The target is a bacterial cupin type-2 domain-containing protein.

Target sequence: MTETRQTAVPTIQIENDRVIVTEWKFPPGAETTWHTHEYDYVVVPQTSGKLLIESESGKNISDLTVGQSYTRPKGVKHNVINSNEYEFVFIEIELK

Starting minibinder sequence: MSEEEFSEENRIIFRAIMLALEARVEEGNYEKARRLLETFEKNPGMPAEARAALEEWRRRLER

Here is the predicted structure of the unmutated complex.
Amino acid sequence: MTETRQTAVPTIQIENDRVIVTEWKFPPGAETTWHTHEYDYVVVPQTSGKLLIESESGKNISDLTVGQSYTRPKGVKHNVINSNEYEFVFIEIELK
Amino acid sequence: MSEEEFSEENRIIFRAIMLALEARVEEGNYEKARRLLETFEKNPGMPAEARAALEEWRRRLER
Repeated sequence: MTETRQTAVPTIQIENDRVIVTEWKFPPGAETTWHTHEYDYVVVPQTSGKLLIESESGKNISDLTVGQSYTRPKGVKHNVINSNEYEFVFIEIELK
Repeated sequence: MSEEEFSEENRIIFRAIMLALEARVEEGNYEKARRLLETFEKNPGMPAEARAALEEWRRRLER
């Protein structure tokens, strides 16, 4: 029996000398796995809901709402988990 | 320091969205550009110049 989470599905939609635009689709329970961001980035929620964020400082619930974009600096290291019972989608815009 | 439009976060978000809109249109993906614009138009606290740019983009994408 497998107890590991599914991995969220990234699709790079645009990549040029200024930005990388990636669509992230999270099936219920899916995770990005641990990663470190190389660039400053902006998150644009396409779905409203809660994500569980695991970081070196612990865990927290991030409440994402369509229409409420936010930014994070490069160097953030975390794992992002869709704890909802539905698919969660956001757009990530990395600023080179 | 005053309550003027000093939100660096909003400036970064605005720049990112404008670059993504331009790139999607340049690749001919007008549907995805329109959806991104619609999502971003709900973002509260945007400075006045951002609102003008969003209105211009809305007209551009209504074809």

All structures here are computed models, and the effects on binding are estimates that no experiment has tested.

## Design 1: A16I

Ala16, on the binder's first helix, nestles against the target's Val42, Ile93 and Leu95. A16I is predicted to weaken binding severely, and the variant cannot be placed reliably on the target. Isoleucine suits such hydrophobic neighbors chemically, so the likely problem is size: there may be room for little more than a methyl group. The starting sequence remains the working design.

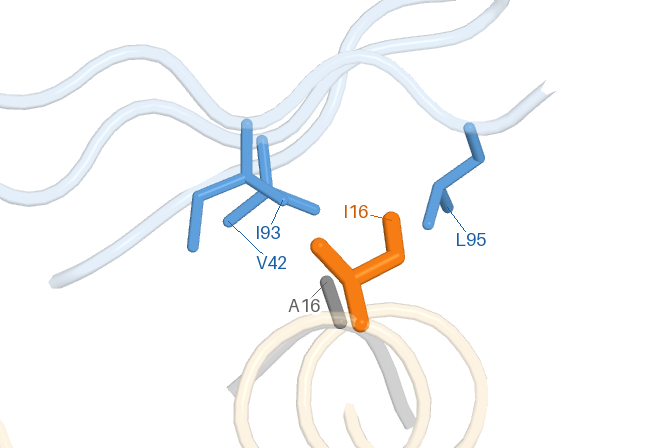
A16I overlaid on the earlier design's pose, with the old side chain in gray, the new one in orange, and target residues Val42, Ile93 and Leu95 in blue. Each close-up shows one of several predicted models, with close polar atoms joined by dashes; only those that persist from model to model count as bonds in the text.

## Design 2: E9Q

The binder's Glu9, also on helix 1, rests against target Thr71. If E9Q is applied, binding is expected to go up. Gln9 meets the same threonine, so no new contact explains the gain. A neutral amide keeps glutamate's reach and may cost less to shield from water than a charged group. E9Q joins the working design.

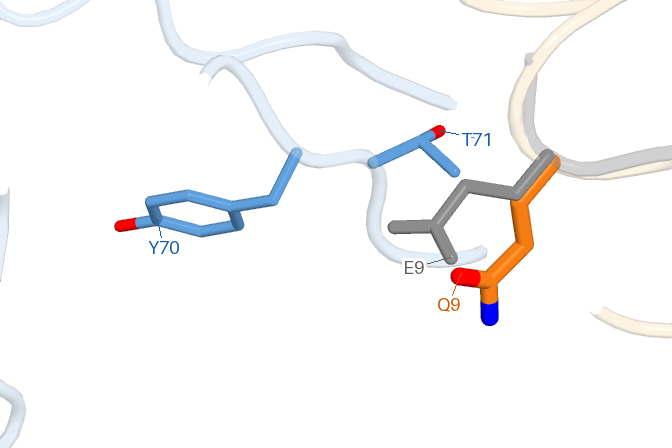
E9Q beside target residues Tyr70 and Thr71.

## Design 3: I12H

Ile12, one turn farther along the binder's helix, also leans on target Thr71. For I12H, the prediction is much weaker binding than the working design, with no dependable bound arrangement. A polar ring probably substitutes poorly for isoleucine's compact hydrocarbon surface. Ile12 stays.

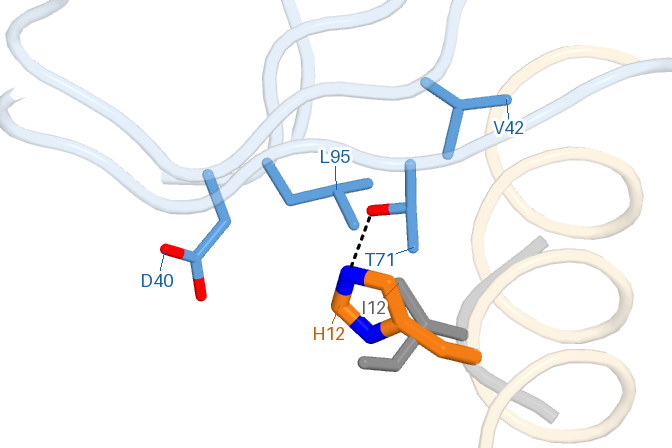
I12H with the target's Asp40, Val42, Thr71 and Leu95.

## Design 4: E3P

Glu3 lies at the start of binder helix 1 and makes no lasting contact with the target. E3P is predicted to have essentially no effect on binding. Pro3 also stays clear of the target, though binder Glu27 now touches target Ile14. Proline is often tolerated in a helix's first turn, which may explain why it does no evident harm. The mutation is not kept.

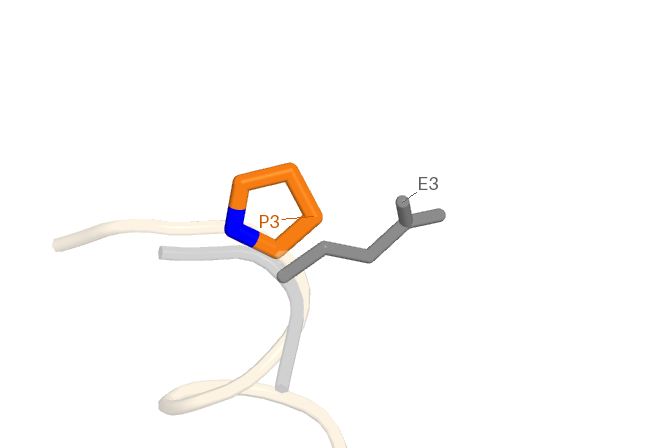
E3P, with no target residue near enough to show.

## Design 5: Q9T

This design puts threonine in place of the binder's Gln9, which lies against target Thr71. With Q9T applied, modeled binding goes down. Thr9 only grazes Thr71, suggesting that it is too short to reach across as glutamine does. The working design keeps Gln9.

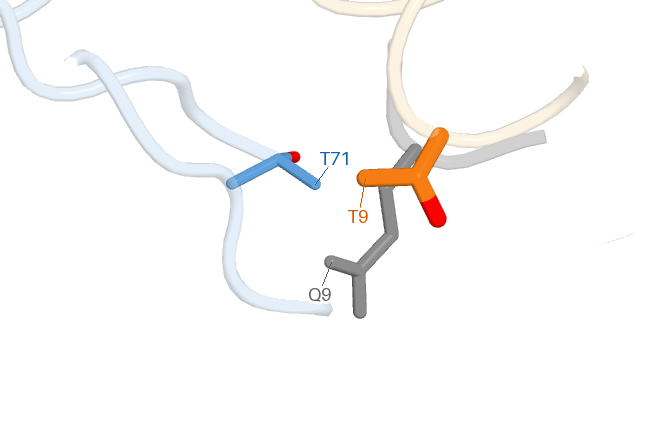
Q9T next to target Thr71.

## Design 6: R15D

Arg15 on binder helix 1 just brushes target Leu95, and R15D reverses its charge. The computed call is weakened binding relative to the working design. Asp15 has no persistent target contact. A negative charge might look attractive, since Arg15 sits near the target's Arg18 in the starting model, but aspartate may be too short to benefit and is also less suited to a helix. Arg15 is retained.

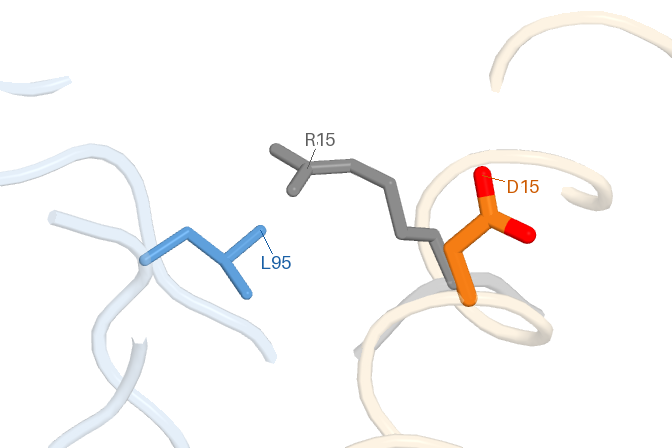
R15D shown with target Leu95.

## Design 7: K32M

On the binder's second helix, Lys32 makes glancing contact with target Gln13. K32M leaves predicted binding about where it was. Met32 touches Gln13 just as lightly, so this position seems too peripheral for the loss of charge to matter much. Lys32 stays.

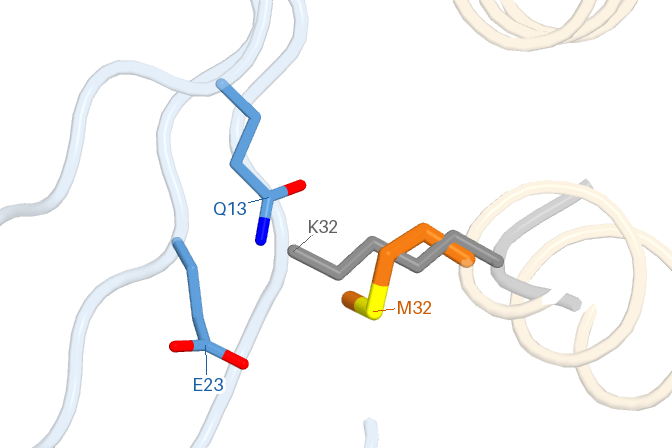
K32M with target residues Gln13 and Glu23.

## Design 8: N43Q

Asn43, in the binder loop after helix 2, forms a backbone-to-backbone hydrogen bond with target Gly67. If N43Q lengthens this side chain by one carbon, binding is predicted to rise.

Gln43 keeps the Gly67 bond, settles against the target's Gln68 and Ser69, and hydrogen-bonds to both the backbone and the side chain of Ser69. The extra length apparently brings the amide within reach of this polar target loop. The working design now carries E9Q+N43Q.

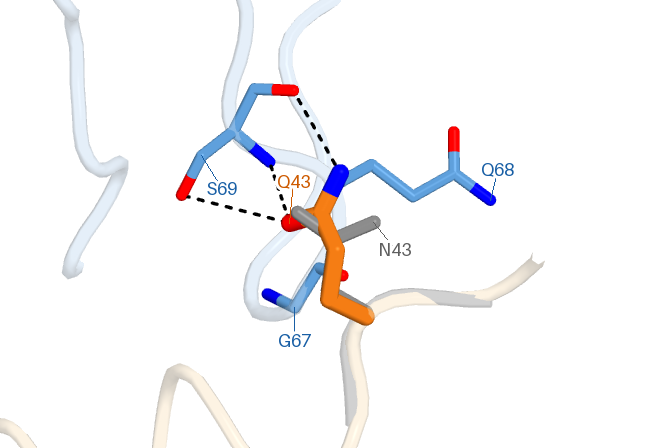
N43Q alongside the target's Gly67, Gln68 and Ser69.

## Design 9: E41S

Glu41, near the end of binder helix 2, has no stable contact with the target. E41S is predicted to improve binding. Ser41 does not engage the target either, so its own contacts cannot explain the result. Elsewhere, binder Arg15 is no longer close to target Arg18, which could ease repulsion, though the link is uncertain. The working design becomes E9Q+E41S+N43Q.

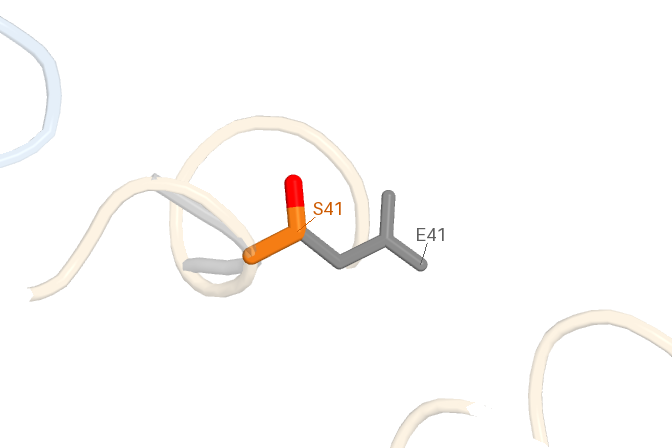
E41S, with no target residue within drawing distance.

## Design 10: I12Y

Here tyrosine replaces the binder's Ile12, which contacts target Thr71. Predicted binding comes out far weaker than for the working design. Yet Tyr12 touches the target's Asp40, Val42 and Leu95 as well as Thr71, and binder Ile13 gains contact with Thr71. Touching more residues need not mean fitting better: as with histidine, a ring bearing a polar group may sit awkwardly here. The mutation is dropped.

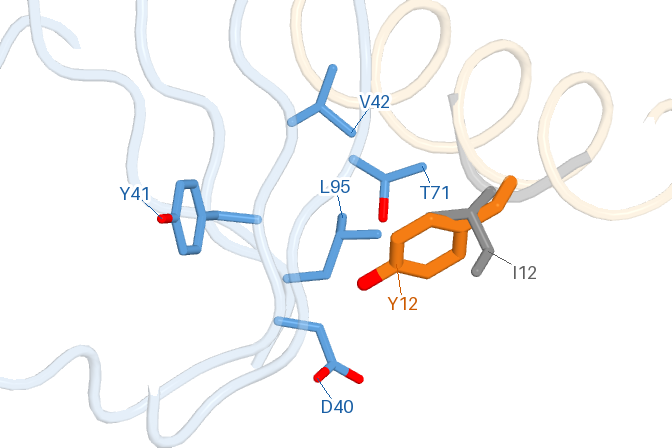
I12Y among target residues Asp40, Tyr41, Val42, Thr71 and Leu95.

## Design 11: Q9I

Q9I offers target Thr71 a branched hydrocarbon in place of the binder's Gln9. Under this mutation, binding is expected to fall sharply, and no convincing complex emerges. Isoleucine, like threonine, branches near the backbone and lacks glutamine's reach. It also has no polar group, which may be why it fares so poorly. Gln9 remains.

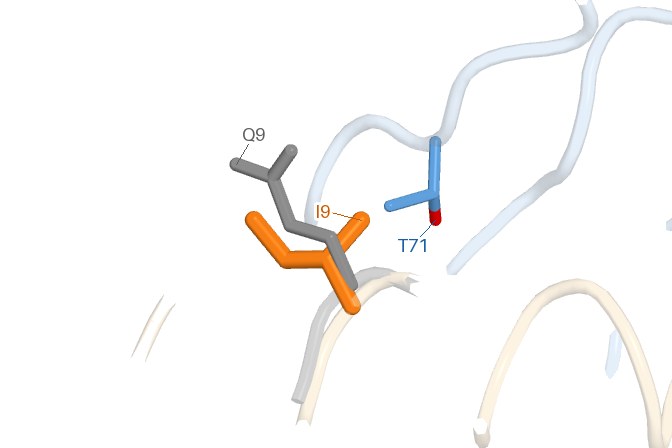
Q9I superimposed on the earlier design's pose, with target Thr71.

## Design 12: Q43L

In the working design, Gln43 lies along the target's Gln68 and Ser69 and hydrogen-bonds to the backbones of Gly67 and Ser69. Q43L greatly weakens predicted binding, leaving the binder's placement uncertain. Unlike asparagine or glutamine, leucine cannot form side-chain hydrogen bonds, so it may cover polar groups on the target loop without satisfying them. Gln43 is kept.

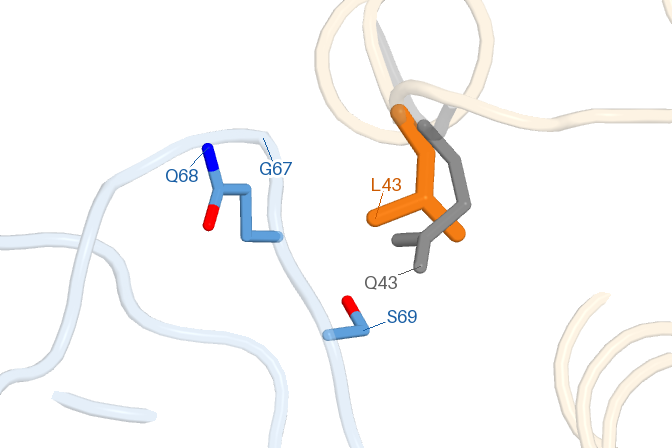
Q43L laid over the earlier design's pose, with target Gly67, Gln68 and Ser69.

## Design 13: I12G

I12G removes the side chain through which binder Ile12 touches target Thr71. The modeled result is a large loss of binding relative to the working design, without a trustworthy pose. Glycine offers almost no packing surface and tends to destabilize helices. Together with histidine and tyrosine, it points to a need for a medium-sized aliphatic residue, and Ile12 stays.

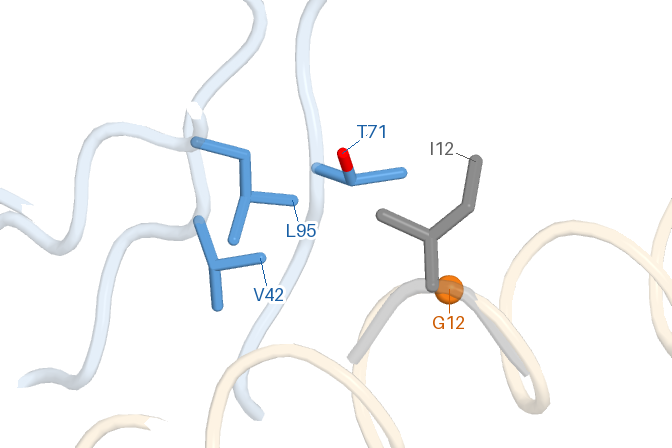
I12G with target residues Val42, Thr71 and Leu95.

## Design 14: F40Y

Phe40 on binder helix 2 makes no sustained contact with the target. If F40Y adds a hydroxyl to its ring, binding is predicted to go up substantially.

Tyr40 has no regular target contact either, but the neighboring contacts change. Binder Pro44 now meets target Gln68, while binder Lys42 loses its contact with target Gly67 and Gln43 loses its backbone hydrogen bond to that glycine. The hydroxyl may reposition the binder's loop, although these contacts do not account for so large a gain. F40Y enters the working design.

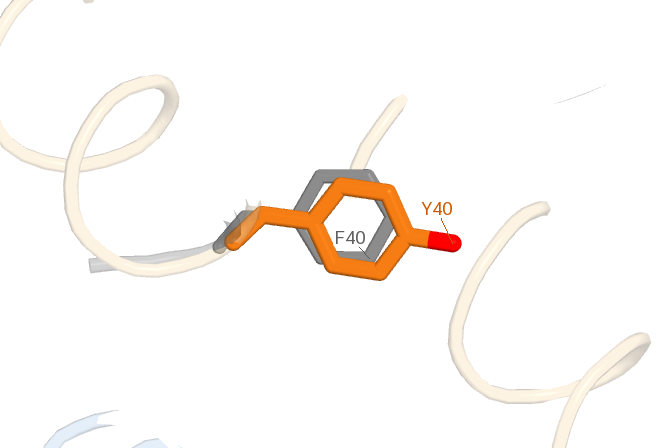
F40Y, with no target residue close enough to appear.

## Design 15: Q9E

Q9E returns binder Gln9, still against target Thr71, to the original glutamate. This reversal is predicted to weaken binding. Glu9 keeps the Thr71 contact, and binder Gln43 regains its backbone bond to target Gly67, evidently without compensating. The result agrees with Design 2 and supports the idea that a negative charge is costly here. Gln9 is retained.

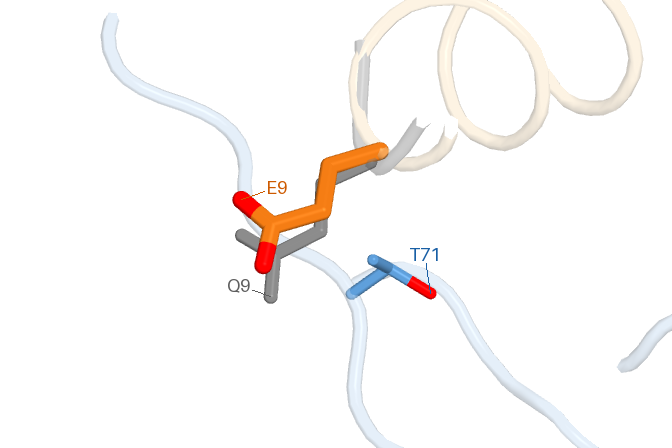
Q9E beside the target's Thr71.

## Design 16: L19Y

Leu19 on binder helix 1 sits against the target's Arg18 and Val19. For L19Y, computed binding is roughly unchanged from the working design. Tyr19 preserves those contacts and also reaches target Leu95. The site appears to have room for a ring without rewarding it, so Leu19 stays.

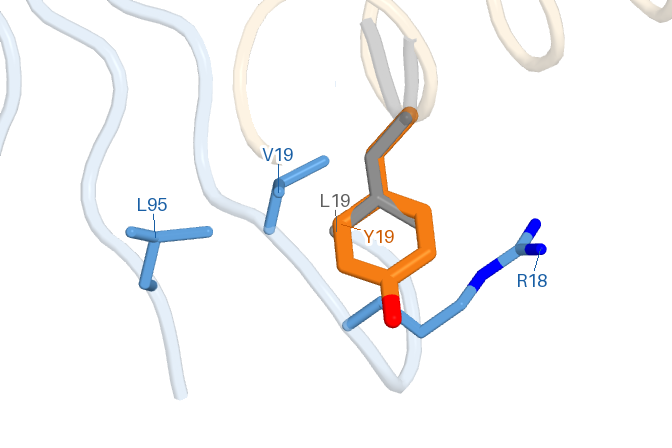
L19Y with target residues Arg18, Val19 and Leu95.

## Design 17: Q9A

Q9A trims binder Gln9, the neighbor of target Thr71, to a methyl group. With this mutation, binding is expected to drop steeply, and the model finds no well-defined bound position. Alanine has neither reach nor polarity, consistent with a preference for a long, polar, uncharged side chain. The working design is unchanged.

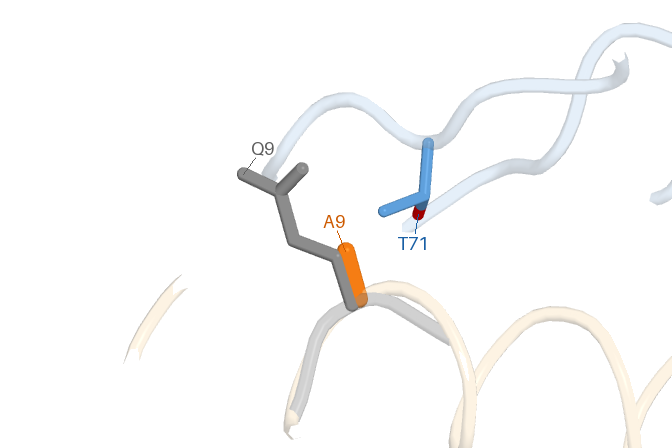
Q9A placed on the earlier design's pose, near target Thr71.

## Design 18: I13Y

Ile13 on binder helix 1 fits against the target's Val42, Ser69 and Tyr70. I13Y is predicted to weaken binding drastically. There is no reliable complex to inspect, but a long, rigid ring probably overfills the space that isoleucine occupies. The mutation is not carried forward.

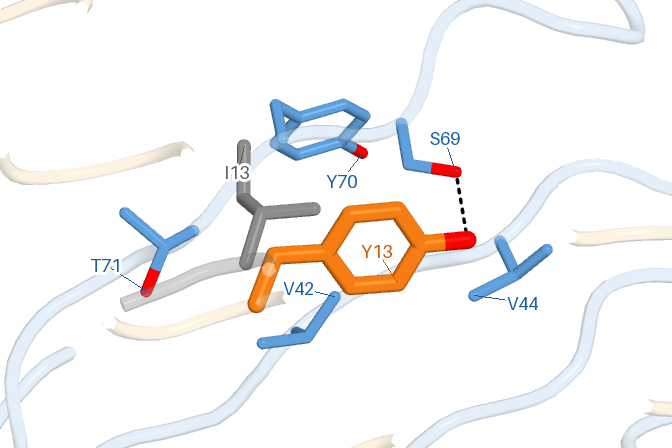
I13Y with the target's Val42, Val44, Ser69, Tyr70 and Thr71.

## The final design

The best design overall is Design 14, which carries E9Q+F40Y+E41S+N43Q. Its predicted binding is far better than that of the starting design, and its interface is modeled with confidence.

Final sequence: MSEEEFSEQNRIIFRAIMLALEARVEEGNYEKARRLLETYSKQPGMPAEARAALEEWRRRLER

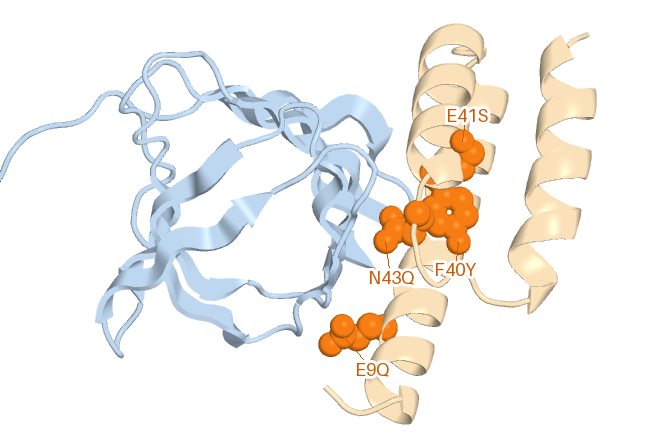
The whole final complex, with the target in pale blue, the binder in pale orange, and side chains that differ from the start as orange spheres.

## What this target wants from a binder

The predictions favor a helix that lays closely fitted hydrophobic side chains across the target's strands. On the binder, that means a small Ala16 against target Val42, Ile93 and Leu95, an aliphatic Ile13 against Val42, Ser69 and Tyr70, and an aliphatic Ile12 against Thr71. Binder Leu19 extends this face and tolerates replacement by tyrosine. Binder Ala20, Ala23 and Leu36 meet target Ile93, Ile14 and Val44, respectively, and binder Arg24 hydrogen-bonds to target Gln13, but no design tests alternatives at those positions.

Beside this hydrophobic face, the models prefer long, neutral, polar side chains: binder Gln9 at target Thr71, and binder Gln43 at target Gln68 and Ser69. They also favor Tyr40 and Ser41 in the binder, which seem to act indirectly.

The predictions argue against extra bulk at binder positions 13 and 16, polar rings or glycine at 12, aspartate at 15, and a nonpolar residue such as leucine at 43. At position 9, they disfavor side chains that are negatively charged, short or purely hydrophobic.